Biochemist: The target is an MxaD family protein: MLKAQAQTVIIAPSNDVWELIGGFNSLPDWLPFIRESKLSEGGRVRTLQSHKGDKIIERLEGFSEDKTFYSYSIINAPFPVSSYLSTISVKAIDDKSCQVTWFGSFMADDSVKDSDVIELFTTIYSDGLKELSNNFV

The starting nanobody is: DVQLVESGGGLVQPGGSLRLSCVASGFGFSIYTMGWVRQAPGKGLEWVSEIGRTGNTKYADSVKGRFAISRDNAKNTLYLQMNRLKPEDTAVYYCARGEIFEPTFSYAGQGTQVTVSS

Computed backbone of the complex, before any changes:
């Protein structure tokens, strides 16, 4: 089981950050890689579309408003992975700052190097969190 | 940082062959679509060929049947075998990486000159 993770500190109250990122349909609001998101299956599935036009279909696996995290899996995506499970979470540091962590676990397809897939998701997470932090400058 | 280093160009007569190589570093080569673009003198960039991570290939009509793209993921290397070369194939050839989320290719190398003339 391979793992990737990124984290960042945002100088904003944790609830302000969670309000932006905590909705399962909210990715286009803060993540520039994703052009649109549409919910289905009673809100349990999101269909994302990149600017390239690729569809990424993901299922909500866990959600906590109280602890400000959600977890999701991939139903179908143009990534060479299986058994993908990822979590994004917000934890307050103090009243004016918080830490956002985005991490995942997965298996790589046999046709690719494990290290290349770890690098792919580490970069997706870290670039995404950088763009998130730019929303709170 | 993404680095793409092209080599294998040169001067060749019409009907000749060349094999281009591109060594990649600074990114996870095996998960990306890779390709070749070329720029003839005084012209814009022209897409030539691409190869997906699973080995699926595509070619521009002008080179189909004459050029063969391949990759070696263990060596982070992309190849272009060019056969039955014509004067209109004269160009600087660039190795290019397909982007994951954008409908673009990026290129960072100096390219390699291919000149086909008598």

Structural biologist: Every structure and outcome here comes from prediction, with nothing measured.

Biochemist: Numbering sequentially along each chain, how would swapping binder Glu99 to Trp and Pro103 to Glu change engagement with the target?

Structural biologist: It greatly weakens predicted engagement. The backbone of Glu99 hydrogen-bonds to target Lys52, and Pro103 rests against target His51 and Lys52. The new design has no reliable placement, and neither swap can be blamed alone.

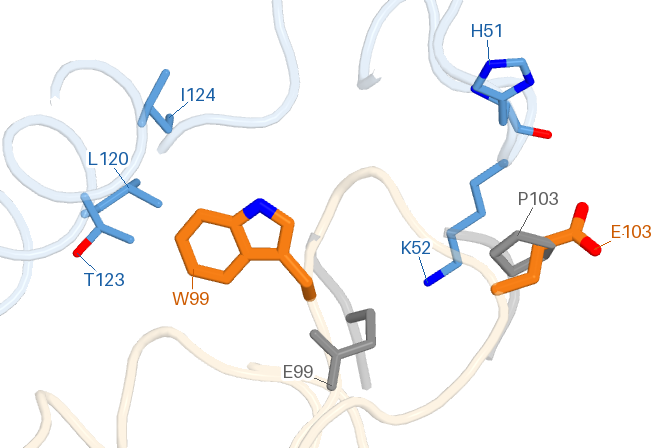
Glu99 to Trp and Pro103 to Glu near target His51 and Lys52, with old side chains gray, new ones orange and target residues blue. Each close-up shows one of several predicted models, with close polar atoms joined by dashes; the description keeps to bonds found in a majority of the models.

Biochemist: Does the Phe29 to Glu design hold on as well as before?

Structural biologist: No, it is predicted to hold far less well, with no dependable binding position. Phe29 only grazes target Asp116, so its contacts don't explain this. The ring may support the binder's own loop.

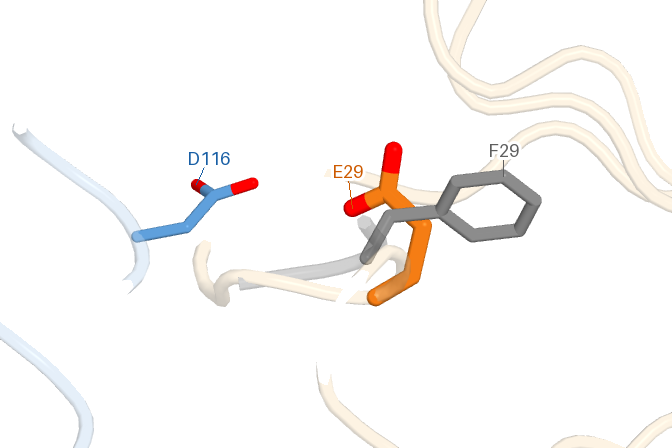
Phe29 to Glu beside target Asp116.

Biochemist: If we swap Phe101 to Met, does binding suffer?

Structural biologist: Yes, predicted binding suffers badly. Phe101 nestles among target Phe33, Ser50, Phe79 and Ile124, and makes backbone-to-backbone hydrogen bonds with His51 and Lys52. With Met, no convincing complex forms, suggesting that a flexible chain cannot replace the ring.

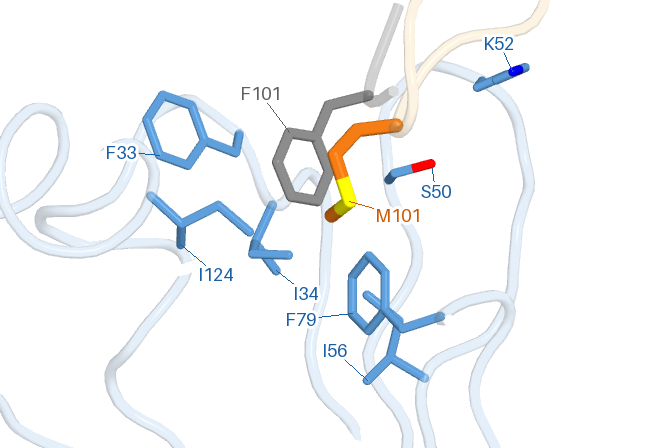
Phe101 to Met, overlaid on the earlier design's pose, among target Phe33, Phe79 and Ile124.

Biochemist: Could Ser30 to Asn with Ile31 to Asp weaken the interaction?

Structural biologist: Yes, severely, in the prediction. Ser30 hydrogen-bonds to target Lys113 and Asp116, while Ile31 touches target Pro80, Val112, Asp116 and Leu120. This design cannot be placed reliably. A negative charge probably suits that greasy, partly acidic patch poorly, though either swap could be responsible.

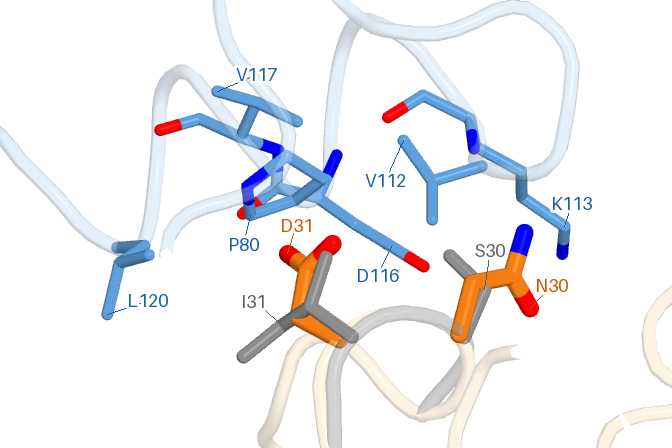
Ser30 to Asn and Ile31 to Asp, overlaid on the earlier design's pose, near target Val112 and Asp116.

Biochemist: How would Ser30 to Ile change engagement?

Structural biologist: Predicted engagement falls sharply, leaving the binding position uncertain. Ile lacks the hydroxyl that bonds to target Asp116 and the Lys113 backbone, and its bulk may crowd target Val112.

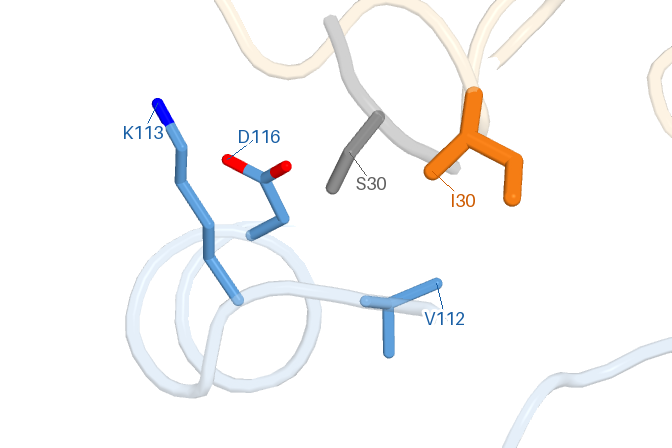
Ser30 to Ile beside target Val112, Lys113 and Asp116.

Biochemist: Does a design with Ile31 to Val and Arg53 to Asn still hold on as well?

Structural biologist: Yes, and it is predicted to hold better. Val31 keeps the old contacts and adds target Val117. Arg53 leans on target Pro80, whereas Asn53 only brushes Pro80, Ser111 and Val112. Binder Asn73 also gains a hydrogen bond to the target's Ser111 backbone. The credit can't be divided here, and both swaps enter the working design.

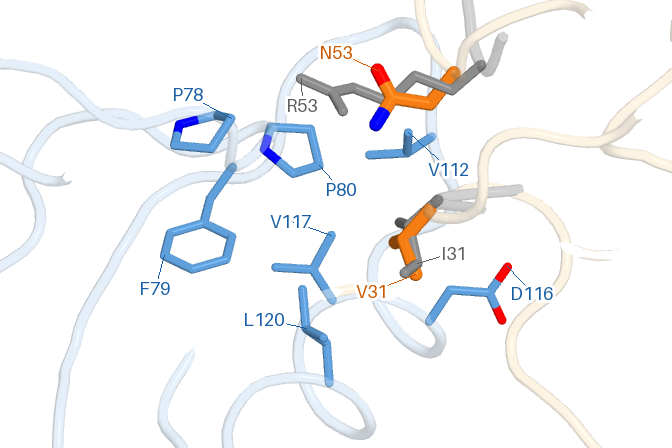
Ile31 to Val and Arg53 to Asn near target Pro80, Val112 and Val117.

Biochemist: If we make Phe101 to Met in this working design, does binding suffer?

Structural biologist: Yes, modelled binding again suffers greatly. Met touches target Phe33, Ile124 and Asp127, but loses Ser50, Phe79 and the backbone bonds to His51 and Lys52. Binder Glu102 also leaves target His51, so the ring may position this whole stretch of loop.

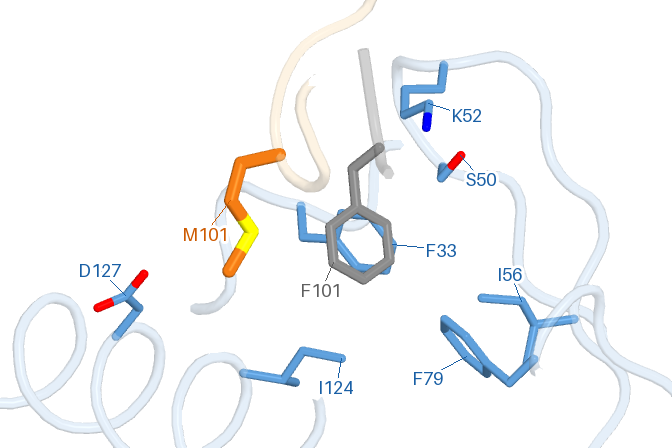
Phe101 to Met among target Phe33, Phe79, Ile124 and Asp127.

Biochemist: Could Ile100 to Tyr weaken the interaction?

Structural biologist: Unlikely; it is expected to strengthen it. Ile100 reaches only target Leu120, while Tyr also meets Phe79, plausibly because its ring covers more hydrophobic surface. Tyr100 joins the working design.

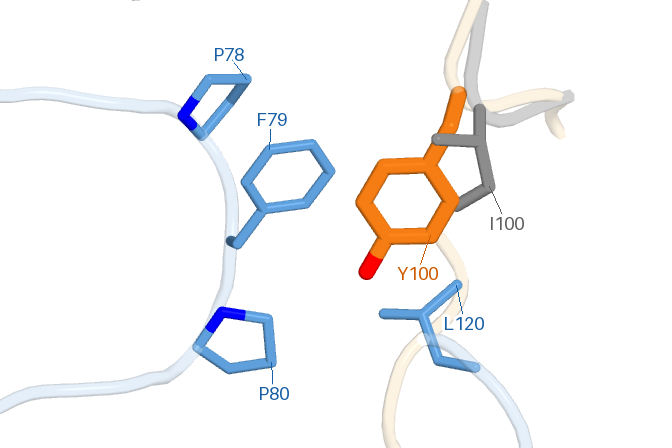
Ile100 to Tyr beside target Phe79 and Leu120.

Biochemist: How would Gly28 to Thr with Asn53 to Arg change engagement?

Structural biologist: Computed engagement is far weaker, with no trustworthy placement. In the working design, the backbones of Gly28 and Asn53 hydrogen-bond to target Glu119 and Ser111, respectively. The starting design accommodates Arg53, so Thr may be straining the loop, but that swap isn't isolated.

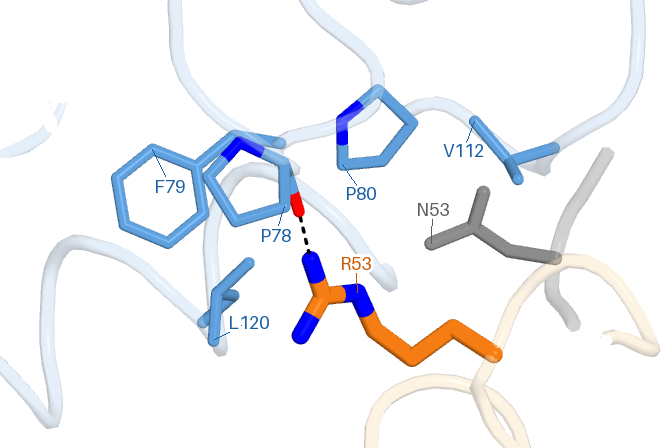
Asn53 to Arg near target Phe79, Pro80 and Val112.

Biochemist: Does the Pro103 to Trp design hold on as well?

Structural biologist: No, it is predicted to hold less well. Trp keeps contact with target Lys52 and hydrogen-bonds to its backbone, but loses His51. Proline's rigidity may also help shape the binder's loop.

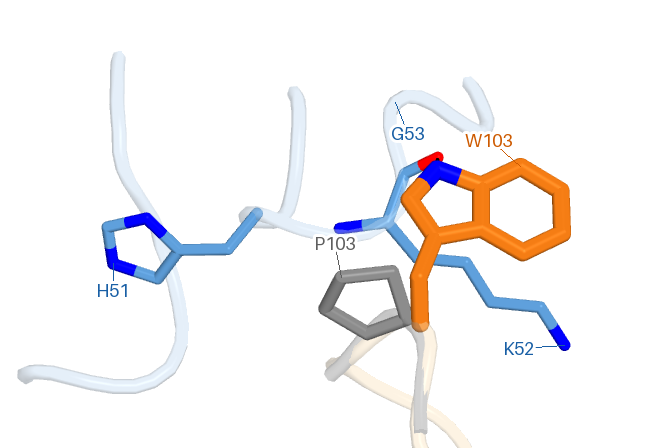
Pro103 to Trp beside target His51 and Lys52.

Biochemist: If we swap Val31 to Ile, does binding suffer?

Structural biologist: Yes, predicted binding drops steeply. Contact with target Val117 disappears, as does the bond from binder Asn53's backbone to target Ser111. The slightly larger side chain may fit less snugly against the target helix.

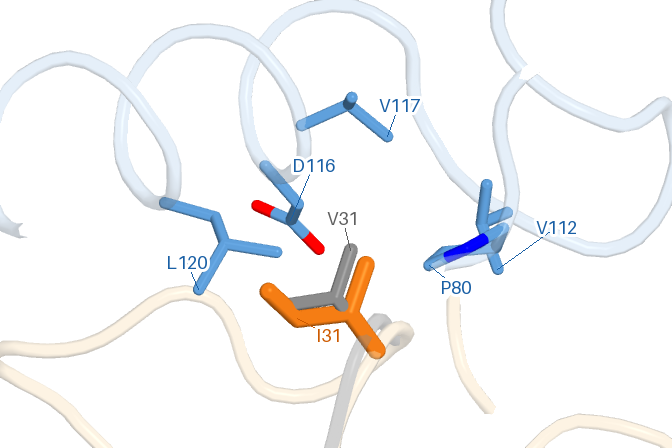
Val31 to Ile among target Pro80, Val112, Val117 and Leu120.

Biochemist: Could Phe101 to Ser with Pro103 to Leu weaken the interaction?

Structural biologist: Yes, a large loss is predicted, and no reliable complex emerges. Ser probably leaves the space between target Phe33, Phe79 and Ile124 unfilled, while Leu replaces the proline against target His51 and Lys52. Both could contribute.

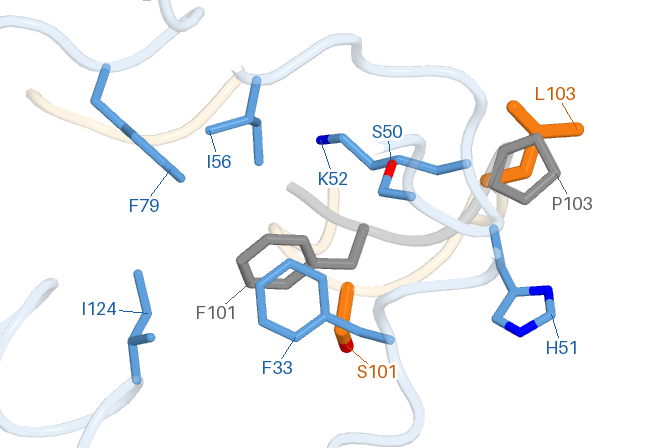
Phe101 to Ser and Pro103 to Leu near target Phe33, His51, Lys52 and Phe79.

Biochemist: How would Glu102 to Trp change engagement?

Structural biologist: Predicted engagement stays about the same. Trp keeps target His51 and adds Pro32 and Phe33, but binder Asn53 loses its backbone bond to target Ser111. These changes may offset each other, and the working design keeps Glu102.

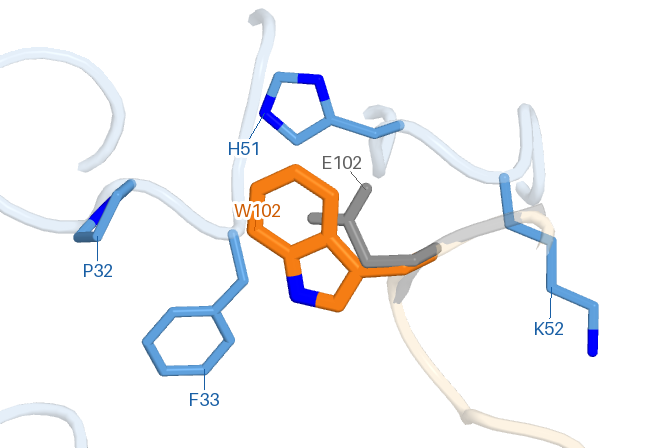
Glu102 to Trp beside target Pro32, Phe33 and His51.

Biochemist: With Tyr100 to Phe and Phe101 to Leu, does the binder hold on as well?

Structural biologist: No, its modelled hold is far weaker. Phe100 retains target Phe79 and Leu120, but Leu101 keeps only Phe33 and Ser50, losing Phe79, Ile124 and the backbone bonds. Binder Glu102 loses target His51 too. That points toward Leu101 without proving it.

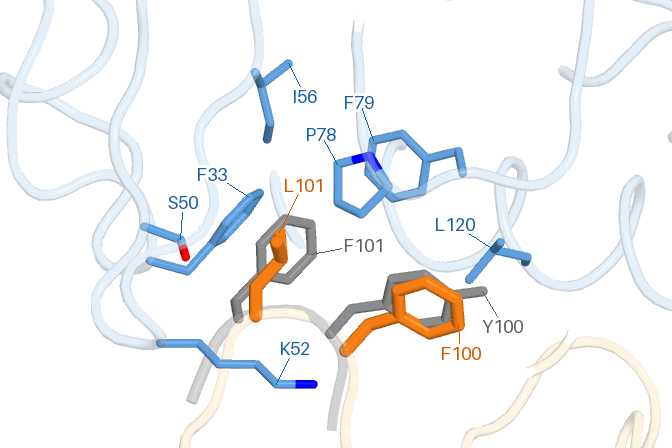
Tyr100 to Phe and Phe101 to Leu near target Phe33, Ser50, Phe79 and Leu120.

Biochemist: Would binding suffer with Val31 to Tyr?

Structural biologist: Yes, predicted binding suffers heavily, and the binder finds no clear position. Val31 sits between target Pro80, Val112 and the helix carrying Asp116, Val117 and Leu120, a space probably too tight for a ring.

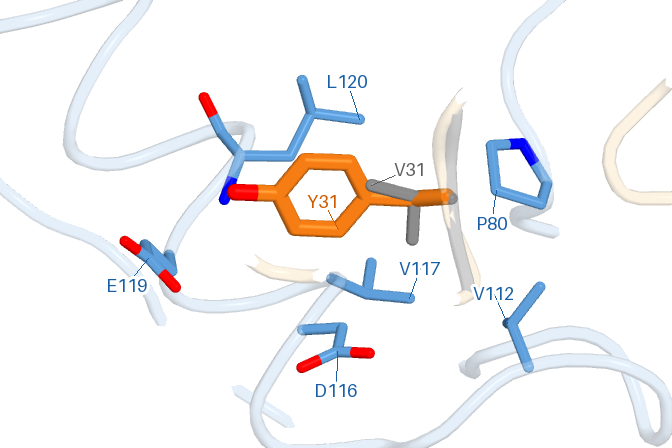
Val31 to Tyr, overlaid on the earlier design's pose, near target Pro80, Asp116 and Leu120.

Biochemist: Could Val31 to Trp weaken the interaction?

Structural biologist: Yes, it is expected to weaken it greatly, again without a credible placement. Ile, Tyr and Trp all trail Val here, which suggests a size limit.

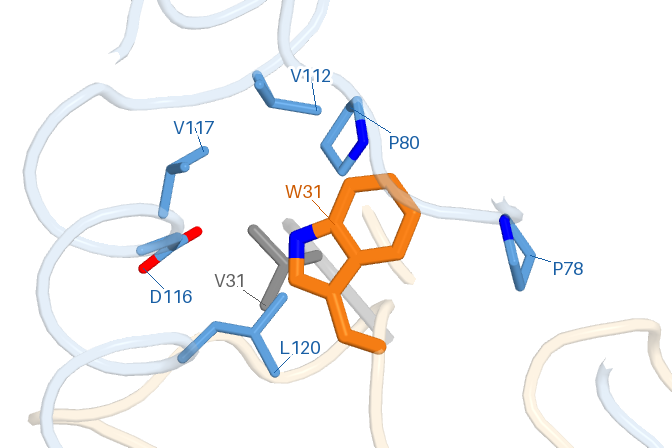
Val31 to Trp among target Pro80, Val112, Val117 and Leu120.

Biochemist: How would Phe101 to Trp change engagement?

Structural biologist: It weakens predicted engagement, though less than Met does. Trp preserves the backbone bonds and contact with target Phe33, Phe79 and Ile124, trading Ser50 for Ile56. The pocket seems to prefer an aromatic ring of Phe's size.

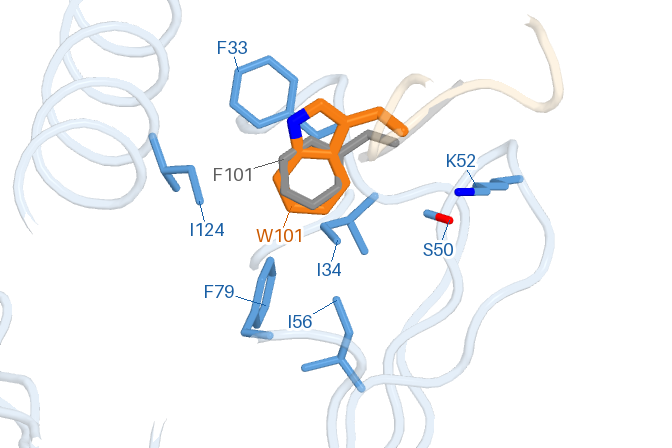
Phe101 to Trp among target Phe33, Ser50, Ile56 and Phe79.

Biochemist: Does the Asn53 to Trp design hold on as well as before?

Structural biologist: Yes, and even better, by prediction. Trp keeps Asn's contact with target Pro80 and its backbone bond to Ser111, while adding target Phe79, Asp109 and Val112. Its broad ring appears to bridge these target loops. Trp53 enters the working design.

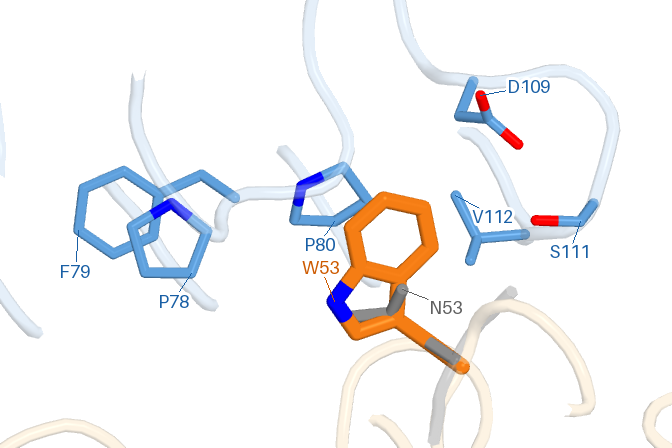
Asn53 to Trp near target Phe79, Pro80, Asp109 and Val112.

Biochemist: Which design is best overall?

Structural biologist: The one carrying Ile31 to Val, Arg53 to Trp and Ile100 to Tyr. It has a confidently modelled interface and is predicted to bind far better than the start.

Its sequence is: DVQLVESGGGLVQPGGSLRLSCVASGFGFSVYTMGWVRQAPGKGLEWVSEIGWTGNTKYADSVKGRFAISRDNAKNTLYLQMNRLKPEDTAVYYCARGEYFEPTFSYAGQGTQVTVSS

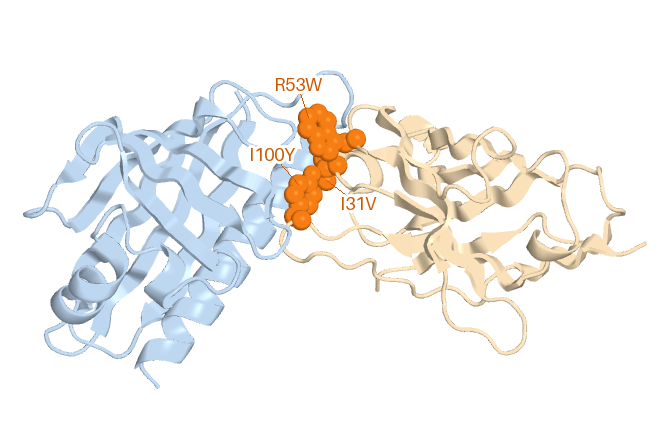
The final complex, with the target pale blue, the binder pale orange and side chains that differ from the start as orange spheres.

Biochemist: So what does this target want from a binder?

Structural biologist: The predictions favor Phe at binder position 101, filling the pocket of target Phe33, Phe79 and Ile124 while its backbone pairs with His51 and Lys52. Against the target helix around Asp116, they favor small binder residues: Ser30 for hydrogen bonding and Val31 for a close hydrophobic fit. Larger aromatics suit binder positions 53 and 100, where Trp and Tyr spread over the surface around target Phe79.

They also favor keeping binder Phe29 and Pro103, possibly for loop shape. The case for Gly28 and Glu99 is less certain, since each changes only alongside another swap, and position 102 accepts Trp without clear gain. The things to avoid, by these predictions, are extra bulk at binder positions 30 and 31, a negative charge at 29, and above all a nonaromatic side chain at 101.